Nanobody substitutions against a CDGSH iron-sulfur domain protein

The surface this nanobody covers is made mostly of β-strands, with a few loop residues, and mixes nonpolar side chains with charged ones. It belongs to the target, a CDGSH iron-sulfur domain-containing protein from Actinomycetes. All structures and binding effects described here are computed, not measured.

Target sequence: MTSTITRFEPTLAPCGQLKSGERSVSEDEQGLFAEEVTYACGCRSSKEEFHDGSVHRLVVNHRGKVLVDEELRGE

Starting nanobody: QVQLVESGGGLVQAGGSLRLSCAASGSTSNILMTGWYRQAPGKQRELVAAIFSDGETEYADSVKGRFTISRGNAKNTVYLQMNSLSVEDTAVYYCAAIKLEYDSSGRSDVFEDYWGQGTQVTVSS

Structure prediction before any mutation:
């Protein structure tokens, strides 16, 4: 399993505030990808790949409002 | 790429009203939020109002009840109606948008923020 963590300077968070944050990208030994971004305000976004070929994307603001919740089936 | 063009700024007397417009062009799919921001001299840029892809809105406490953000019928134009203006509302107003873009490789998602050039609003006492 490998992962890379990158901090970033303030940019627009999903809540509309300008916030710094941290991006984490990881890949397991089978090459499955996961990415998570956490903003200083608590907003989050993620993208995960699964063994069945599906991909899930989630964007949630710091108060729990879901802006994106998508599952794309593999083919 | 998204281009944002603000219009409607100007000089207005205290107590007056002004309506700002933000026209978006280019690749406008997957815009998650469009918002108005303002920056007065010597101050940090602050969120004034936001409208989200689901149509919900948020406002800074200082403008609640006075300002209204809305989206036009075609959804490529966002408006800020500003009523009961005071000198404290004097600032450069910026339109901004967050877009979810996919990397050409398809692995990482990219959140891009786009900003307009700004429009001056000056409230005279």
């Amino acid at each position: 399993m490998t992962s890379t963590i990158t901090r970033f300077e303030p940019t627009l968070a999903p809540c509309g505030q300008l916030k710094s944050g941290e991006r984490s990208v990881s890949e397991d030994e089978q090459g499955l990808f996961a990415e998570e971004v956490t903003y200083a305000c608590g907003c989050r976004s993620s993208k995960e790949e699964f063994h069945d070929g599906s991909v899930h994307r989630l964007v949630v603001n710091h108060r729990g409002k879901v802006l994106v919740d998508e599952e794309l089936r593999g083919e | 790429q998204v281009q944002l063009v603000e219009s409607g700024g100007g000089l207005v007397q205290a107590g007056g009203s002004l309506r700002l417009s933000c026209a978006a062009s280019g690749s406008t799919s997957n815009i998650l939020m469009t918002g108005w921001y303002r920056q007065a001299p010597g101050k940090q840029r602050e969120l004034v109002a936001a409208i989200f892809s689901d149509g919900e809105t948020e406002y800074a406490d200082s403008v609640k009840g006075r300002f209204t953000i809305s989206r036009g019928n075609a959804k490529n134009t966002v408006y800020l109606q500003m009523n009961s203006l005071s000198v404290e509302d004097t600032a450069v107003y910026y339109c901004a948008a967050i877009k979810l873009e996919y990397d050409s490789s398809g692995r990482s998602d990219v959140f891009e923020d786009y900003w307009g050039q700004g429009t001056q609003v000056t409230v005279s006492s």

Numbering runs sequentially along each chain, not by an antibody scheme. Each variant is made from, and compared with, the best design so far, called the parent.

Variant 1. L32V shortens a CDR1 leucine that rests against target V68. From what the model says, the substitution likely diminishes binding, and the parent stays. Valine touches target L67 instead, suggesting that it is too short to fill the space beside V68.

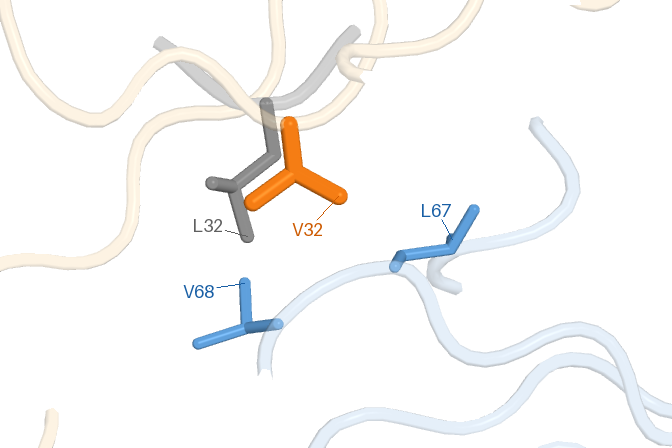
L32V beside target L67 and V68, with the old side chain gray, the new one orange and target residues blue. Each close-up shows one of several predicted models, with close polar atoms joined by dashes; the text follows the consensus of the predictions, so the two can differ.

Variant 2. D113W replaces a CDR3 aspartate that hydrogen-bonds to target T11 and lies against L12. In terms of predicted binding, this is a step backward from the parent. The model cannot place the variant reliably, but a bulky indole is plausibly a poor substitute for a small hydrogen-bond acceptor.

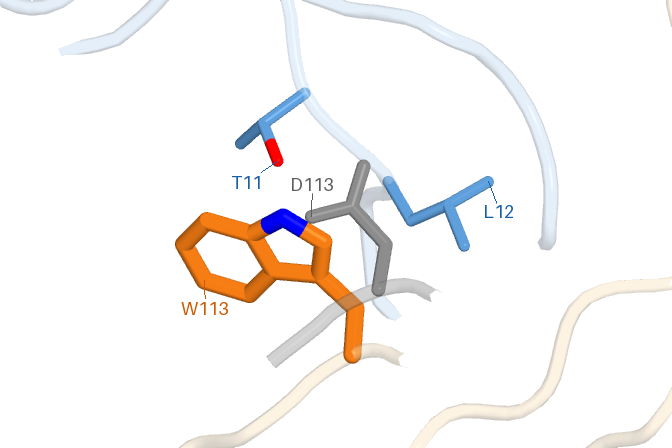
D113W with target T11 and L12.

Variant 3. E58D shortens a CDR2 acid that forms a salt bridge with target R63. The modelled complex appears about as stable as the parent's, so E58 stays. Aspartate keeps the bridge, probably because the flexible arginine can meet either length.

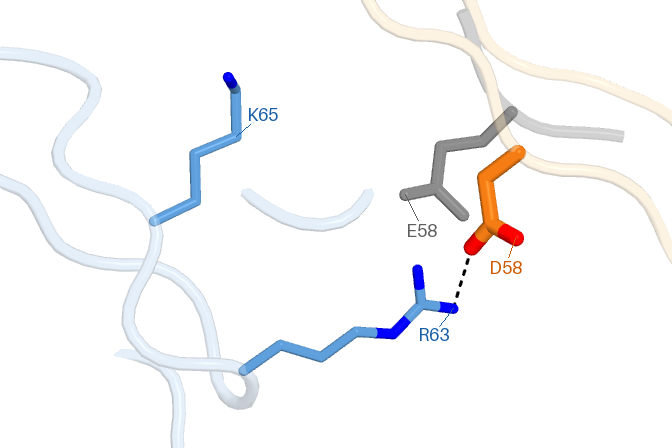
E58D near target R63 and K65.

Variant 4. Y102W enlarges a CDR3 ring that leans on target R57. Basically, predicted binding does not move, and the parent stays. Tryptophan spreads over target K47, V55, R57 and L72, while binder R107 loses its salt bridges to target E27 and E49. The gains and losses may cancel.

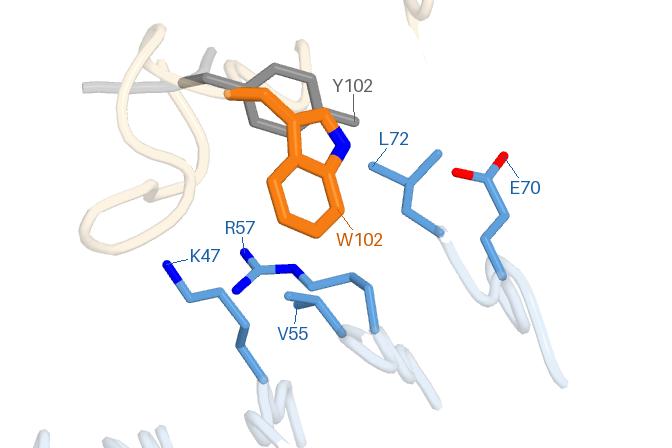
Y102W among target K47, V55, R57, E70 and L72.

Variant 5. F111L changes a CDR3 phenylalanine that contacts target S45 and V59. The predicted outcome is a large improvement, and this variant becomes the parent. Leucine keeps only the V59 contact. Elsewhere, framework Y37 and R45 reach target L18, binder Y102 moves from target R57 to L72, and binder R107 lets go of target E27 and G31. A smaller side chain may let the nanobody settle more closely onto the strands.

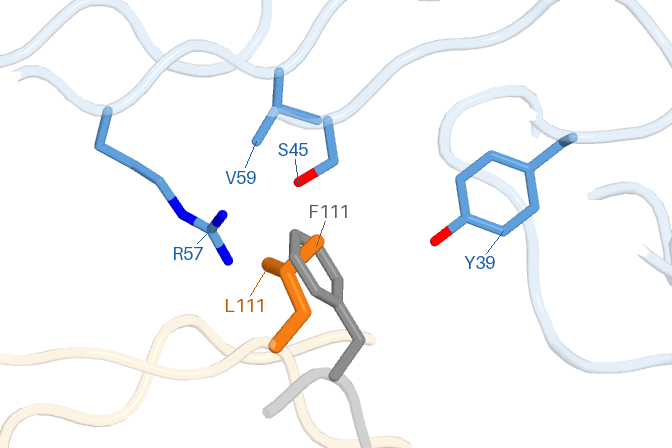
F111L among target Y39, S45, R57 and V59.

Variant 6. Y102F/R107Y alters two CDR3 residues. In the new parent, Y102 hydrogen-bonds to target E70 and touches L72, while R107 only grazes target V55, L72 and R73. According to the model, the pair likely has little effect on binding, and it is not kept. F102 retains target L72 and Y107 lies against target R73. The hydroxyl at 102 seems dispensable, though one substitution could mask the other.

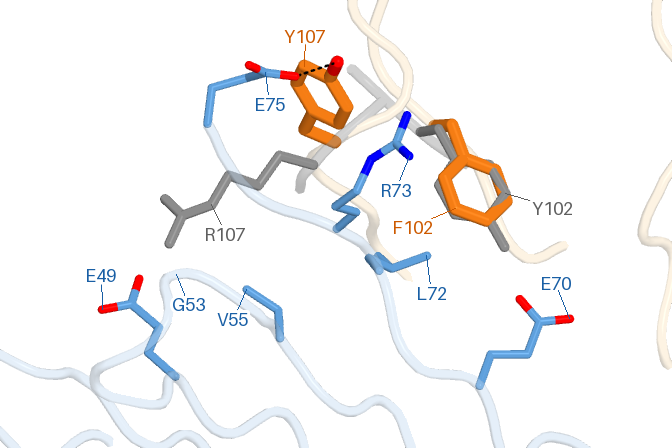
Y102F/R107Y with target V55, E70, L72 and R73.

Variant 7. F52A/V110Q removes a CDR2 ring that covers target C15 and L67, and changes a CDR3 valine at the fringe of target R57. For predicted binding, this is neither a gain nor a loss, so the parent stays. A52 makes no lasting contact, and Q110 remains peripheral. Binder E56 switches from target K65 to R63 and N61, which may compensate for the missing ring.

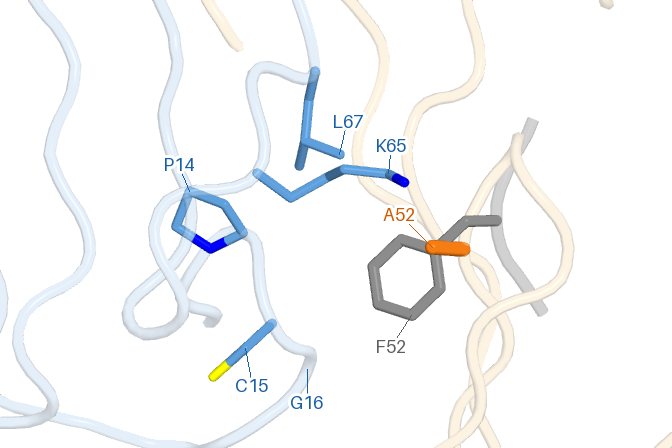
F52A near target P14, C15, G16, K65 and L67.

Variant 8. D113E lengthens the aspartate that now hydrogen-bonds to both target T11 and the L12 backbone, while also resting on L12. Carrying it, the computed complex appears about as stable as the parent's, and D113 stays. Glutamate preserves these interactions, so the site seems to have room for an extra methylene.

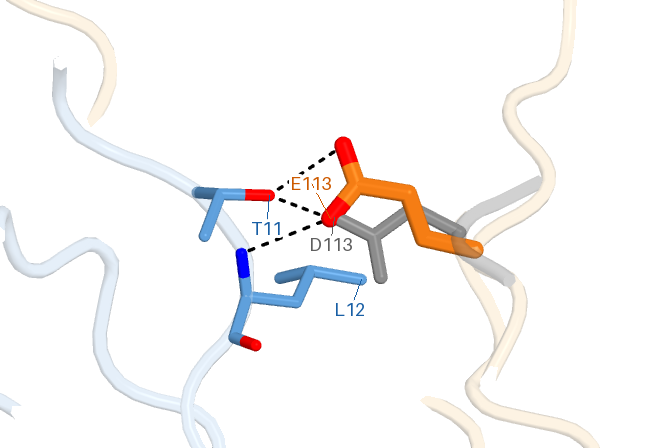
D113E with target T11 and L12.

Variant 9. D113L puts a nonpolar side chain in place of the same aspartate at target T11 and L12. This pushes predicted binding sharply downward. Leucine still touches target L12 but makes neither hydrogen bond, and framework W115 loses its own contact with L12. Since glutamate is tolerated and leucine and tryptophan are not, hydrogen bonding by the carboxylate is probably what matters.

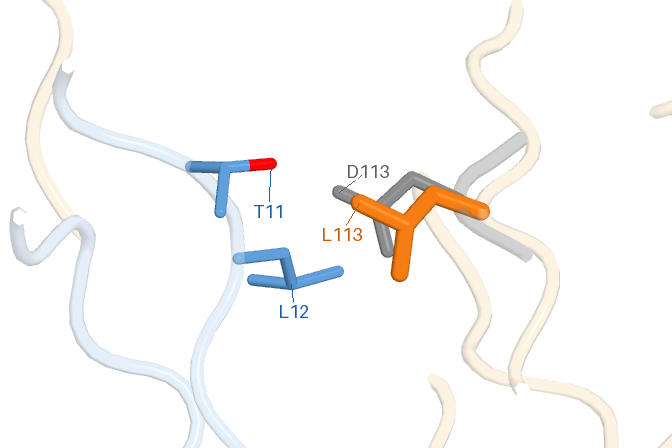
D113L with target T11 and L12.

Variant 10. M33F/Y102L changes a CDR1 methionine lying on target G16 and the CDR3 tyrosine that meets target E70 and L72. The expected result is better engagement of the target, and both substitutions join F111L in the parent. F33 covers target L12, A13, P14 and G16, while L102 keeps target L72 without the hydrogen bond to E70. Binder L32 gains target L67, and binder L111 loses target V59. A flat ring suits the exposed backbone around a glycine, which could explain the gain, but neither substitution is tested alone.

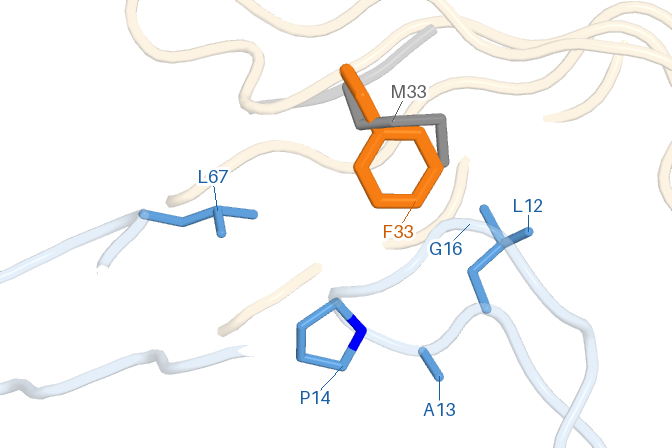
M33F beside target L12, A13, P14, G16 and L67.

Variant 11. F33D exchanges that ring, spanning target L12, A13, P14 and G16, for a short acid. The model indicates that this likely diminishes binding greatly, so F33 stays. No dependable arrangement of the complex emerges. Presumably aspartate gives up the ring's coverage and is costly to strip of water against a nonpolar patch.

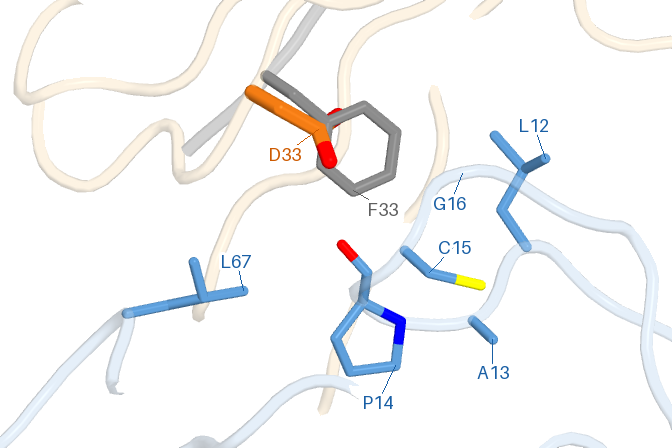
F33D beside target L12 through G16 and L67.

Variant 12. F52Y adds a hydroxyl to the CDR2 ring on target C15 and L67. In terms of modelled binding, it falls behind the parent. Tyrosine touches target K65 and L67, and the nanobody shifts. Although binder R107 gains contacts, binder F33 loses target L12 and A13, and framework Y37 loses target L18. Given that alanine is tolerated in variant 7, fitting the hydroxyl may be harder than doing without the ring.

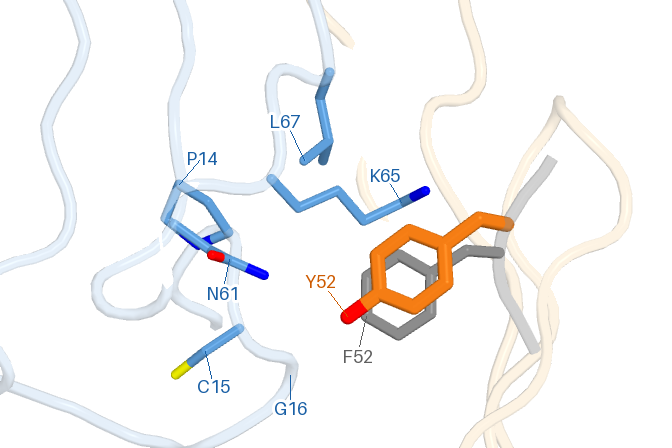
F52Y near target C15, N61, K65 and L67.

Variant 13. D113E returns in the current parent, where the aspartate still bonds to target T11 and the L12 backbone. The predicted complex appears about as stable as before, and D113 stays. Glutamate again makes the same interactions, supporting the idea that either acid serves.

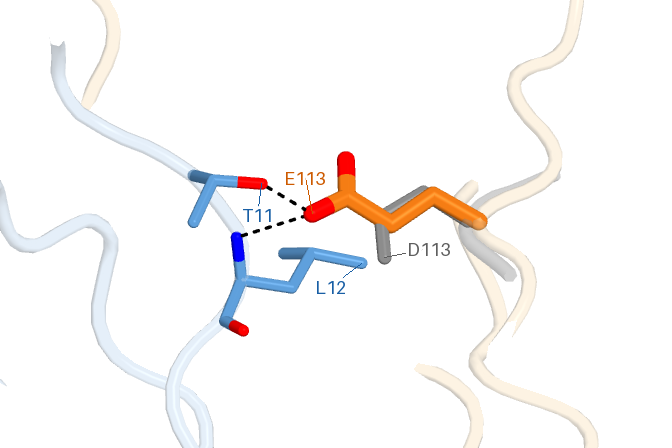
D113E beside target T11 and L12.

Variant 14. R107K replaces a CDR3 arginine that now touches target G74. Essentially, computed binding stays level, and the parent is unchanged. Lysine only brushes target V55, L72 and G74, suggesting that this position contributes little.

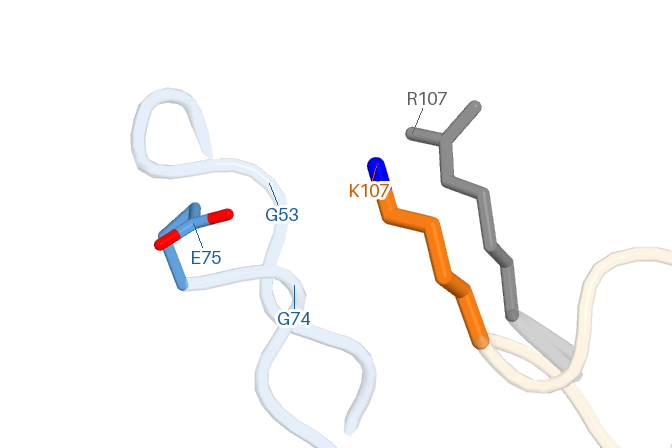
R107K near target G53, G74 and E75.

Variant 15. E56P/A97P replaces a CDR2 glutamate salt-bridged to target K65 and an alanine at the base of CDR3 that scarcely reaches target L12. The predicted outcome is a large loss, and neither is kept. The variant has no reliable placement on the target. Proline removes the charge at 56 and restricts the backbone at both sites, so either substitution, or both, could be responsible.

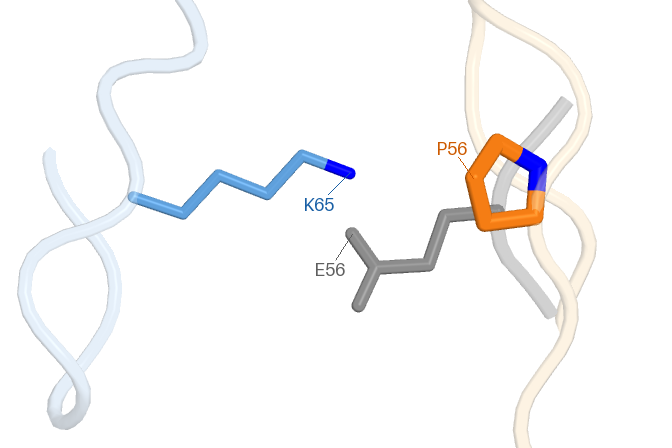
E56P near target K65, with the variant laid onto the parent's pose.

Variant 16. I98L moves the branch point of a CDR3 side chain that sits against target L12. From what the model says, this likely enhances binding, and it is carried forward. Leucine keeps that contact, and binder L111 regains target V59. A better fit of shape is plausible, though the contacts at 98 alone do not explain the gain.

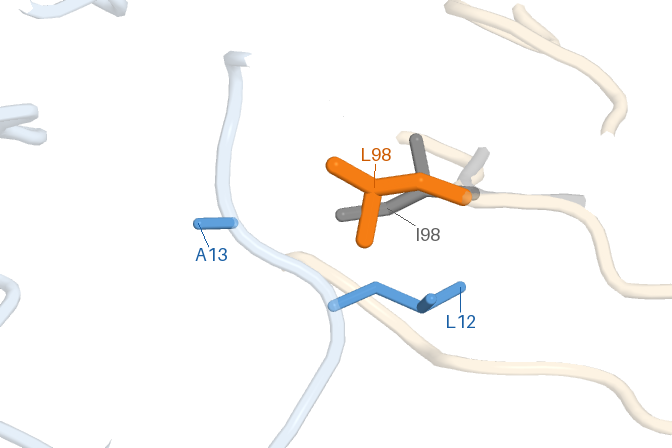
I98L beside target L12 and A13.

The best design overall is variant 16, carrying M33F/I98L/Y102L/F111L. It is predicted to bind far better than the start, with a confidently modelled interface.

Final nanobody: QVQLVESGGGLVQAGGSLRLSCAASGSTSNILFTGWYRQAPGKQRELVAAIFSDGETEYADSVKGRFTISRGNAKNTVYLQMNSLSVEDTAVYYCAALKLELDSSGRSDVLEDYWGQGTQVTVSS

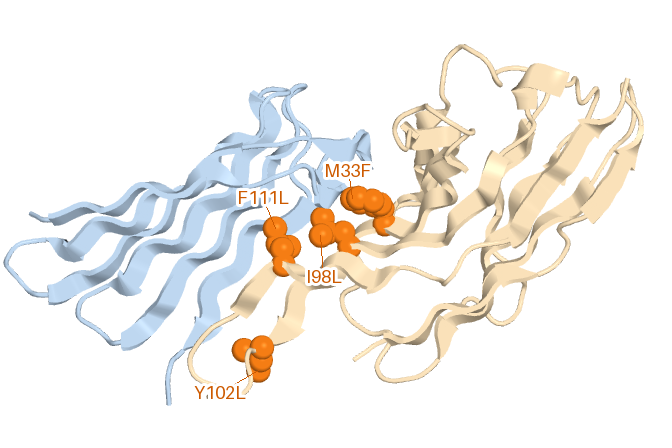
The final complex, with the target pale blue, the binder pale orange and the side chains of M33F/I98L/Y102L/F111L as orange spheres.

What does this target want from a binder? The predictions favor nonpolar cover over target L12 through L18, supplied by binder F33 and L98 together with framework Y37, L47 and W115. Beside that patch, they favor an acid of either length at binder 113, bonding to target T11 and the L12 backbone. Leucine is preferred to phenylalanine at binder 111, facing target V59, and to valine at binder 32, facing target L67 and V68.

The target's basic residues are met by acids in the final model: binder D54 and E56 pair with target K65, binder E58 with target R63, and binder D109 with target R57. Binder positions 102 and 107 appear permissive. The predictions argue against an acid at binder 33, a hydrophobic residue at 113, tyrosine at 52, and prolines at 56 and 97 together.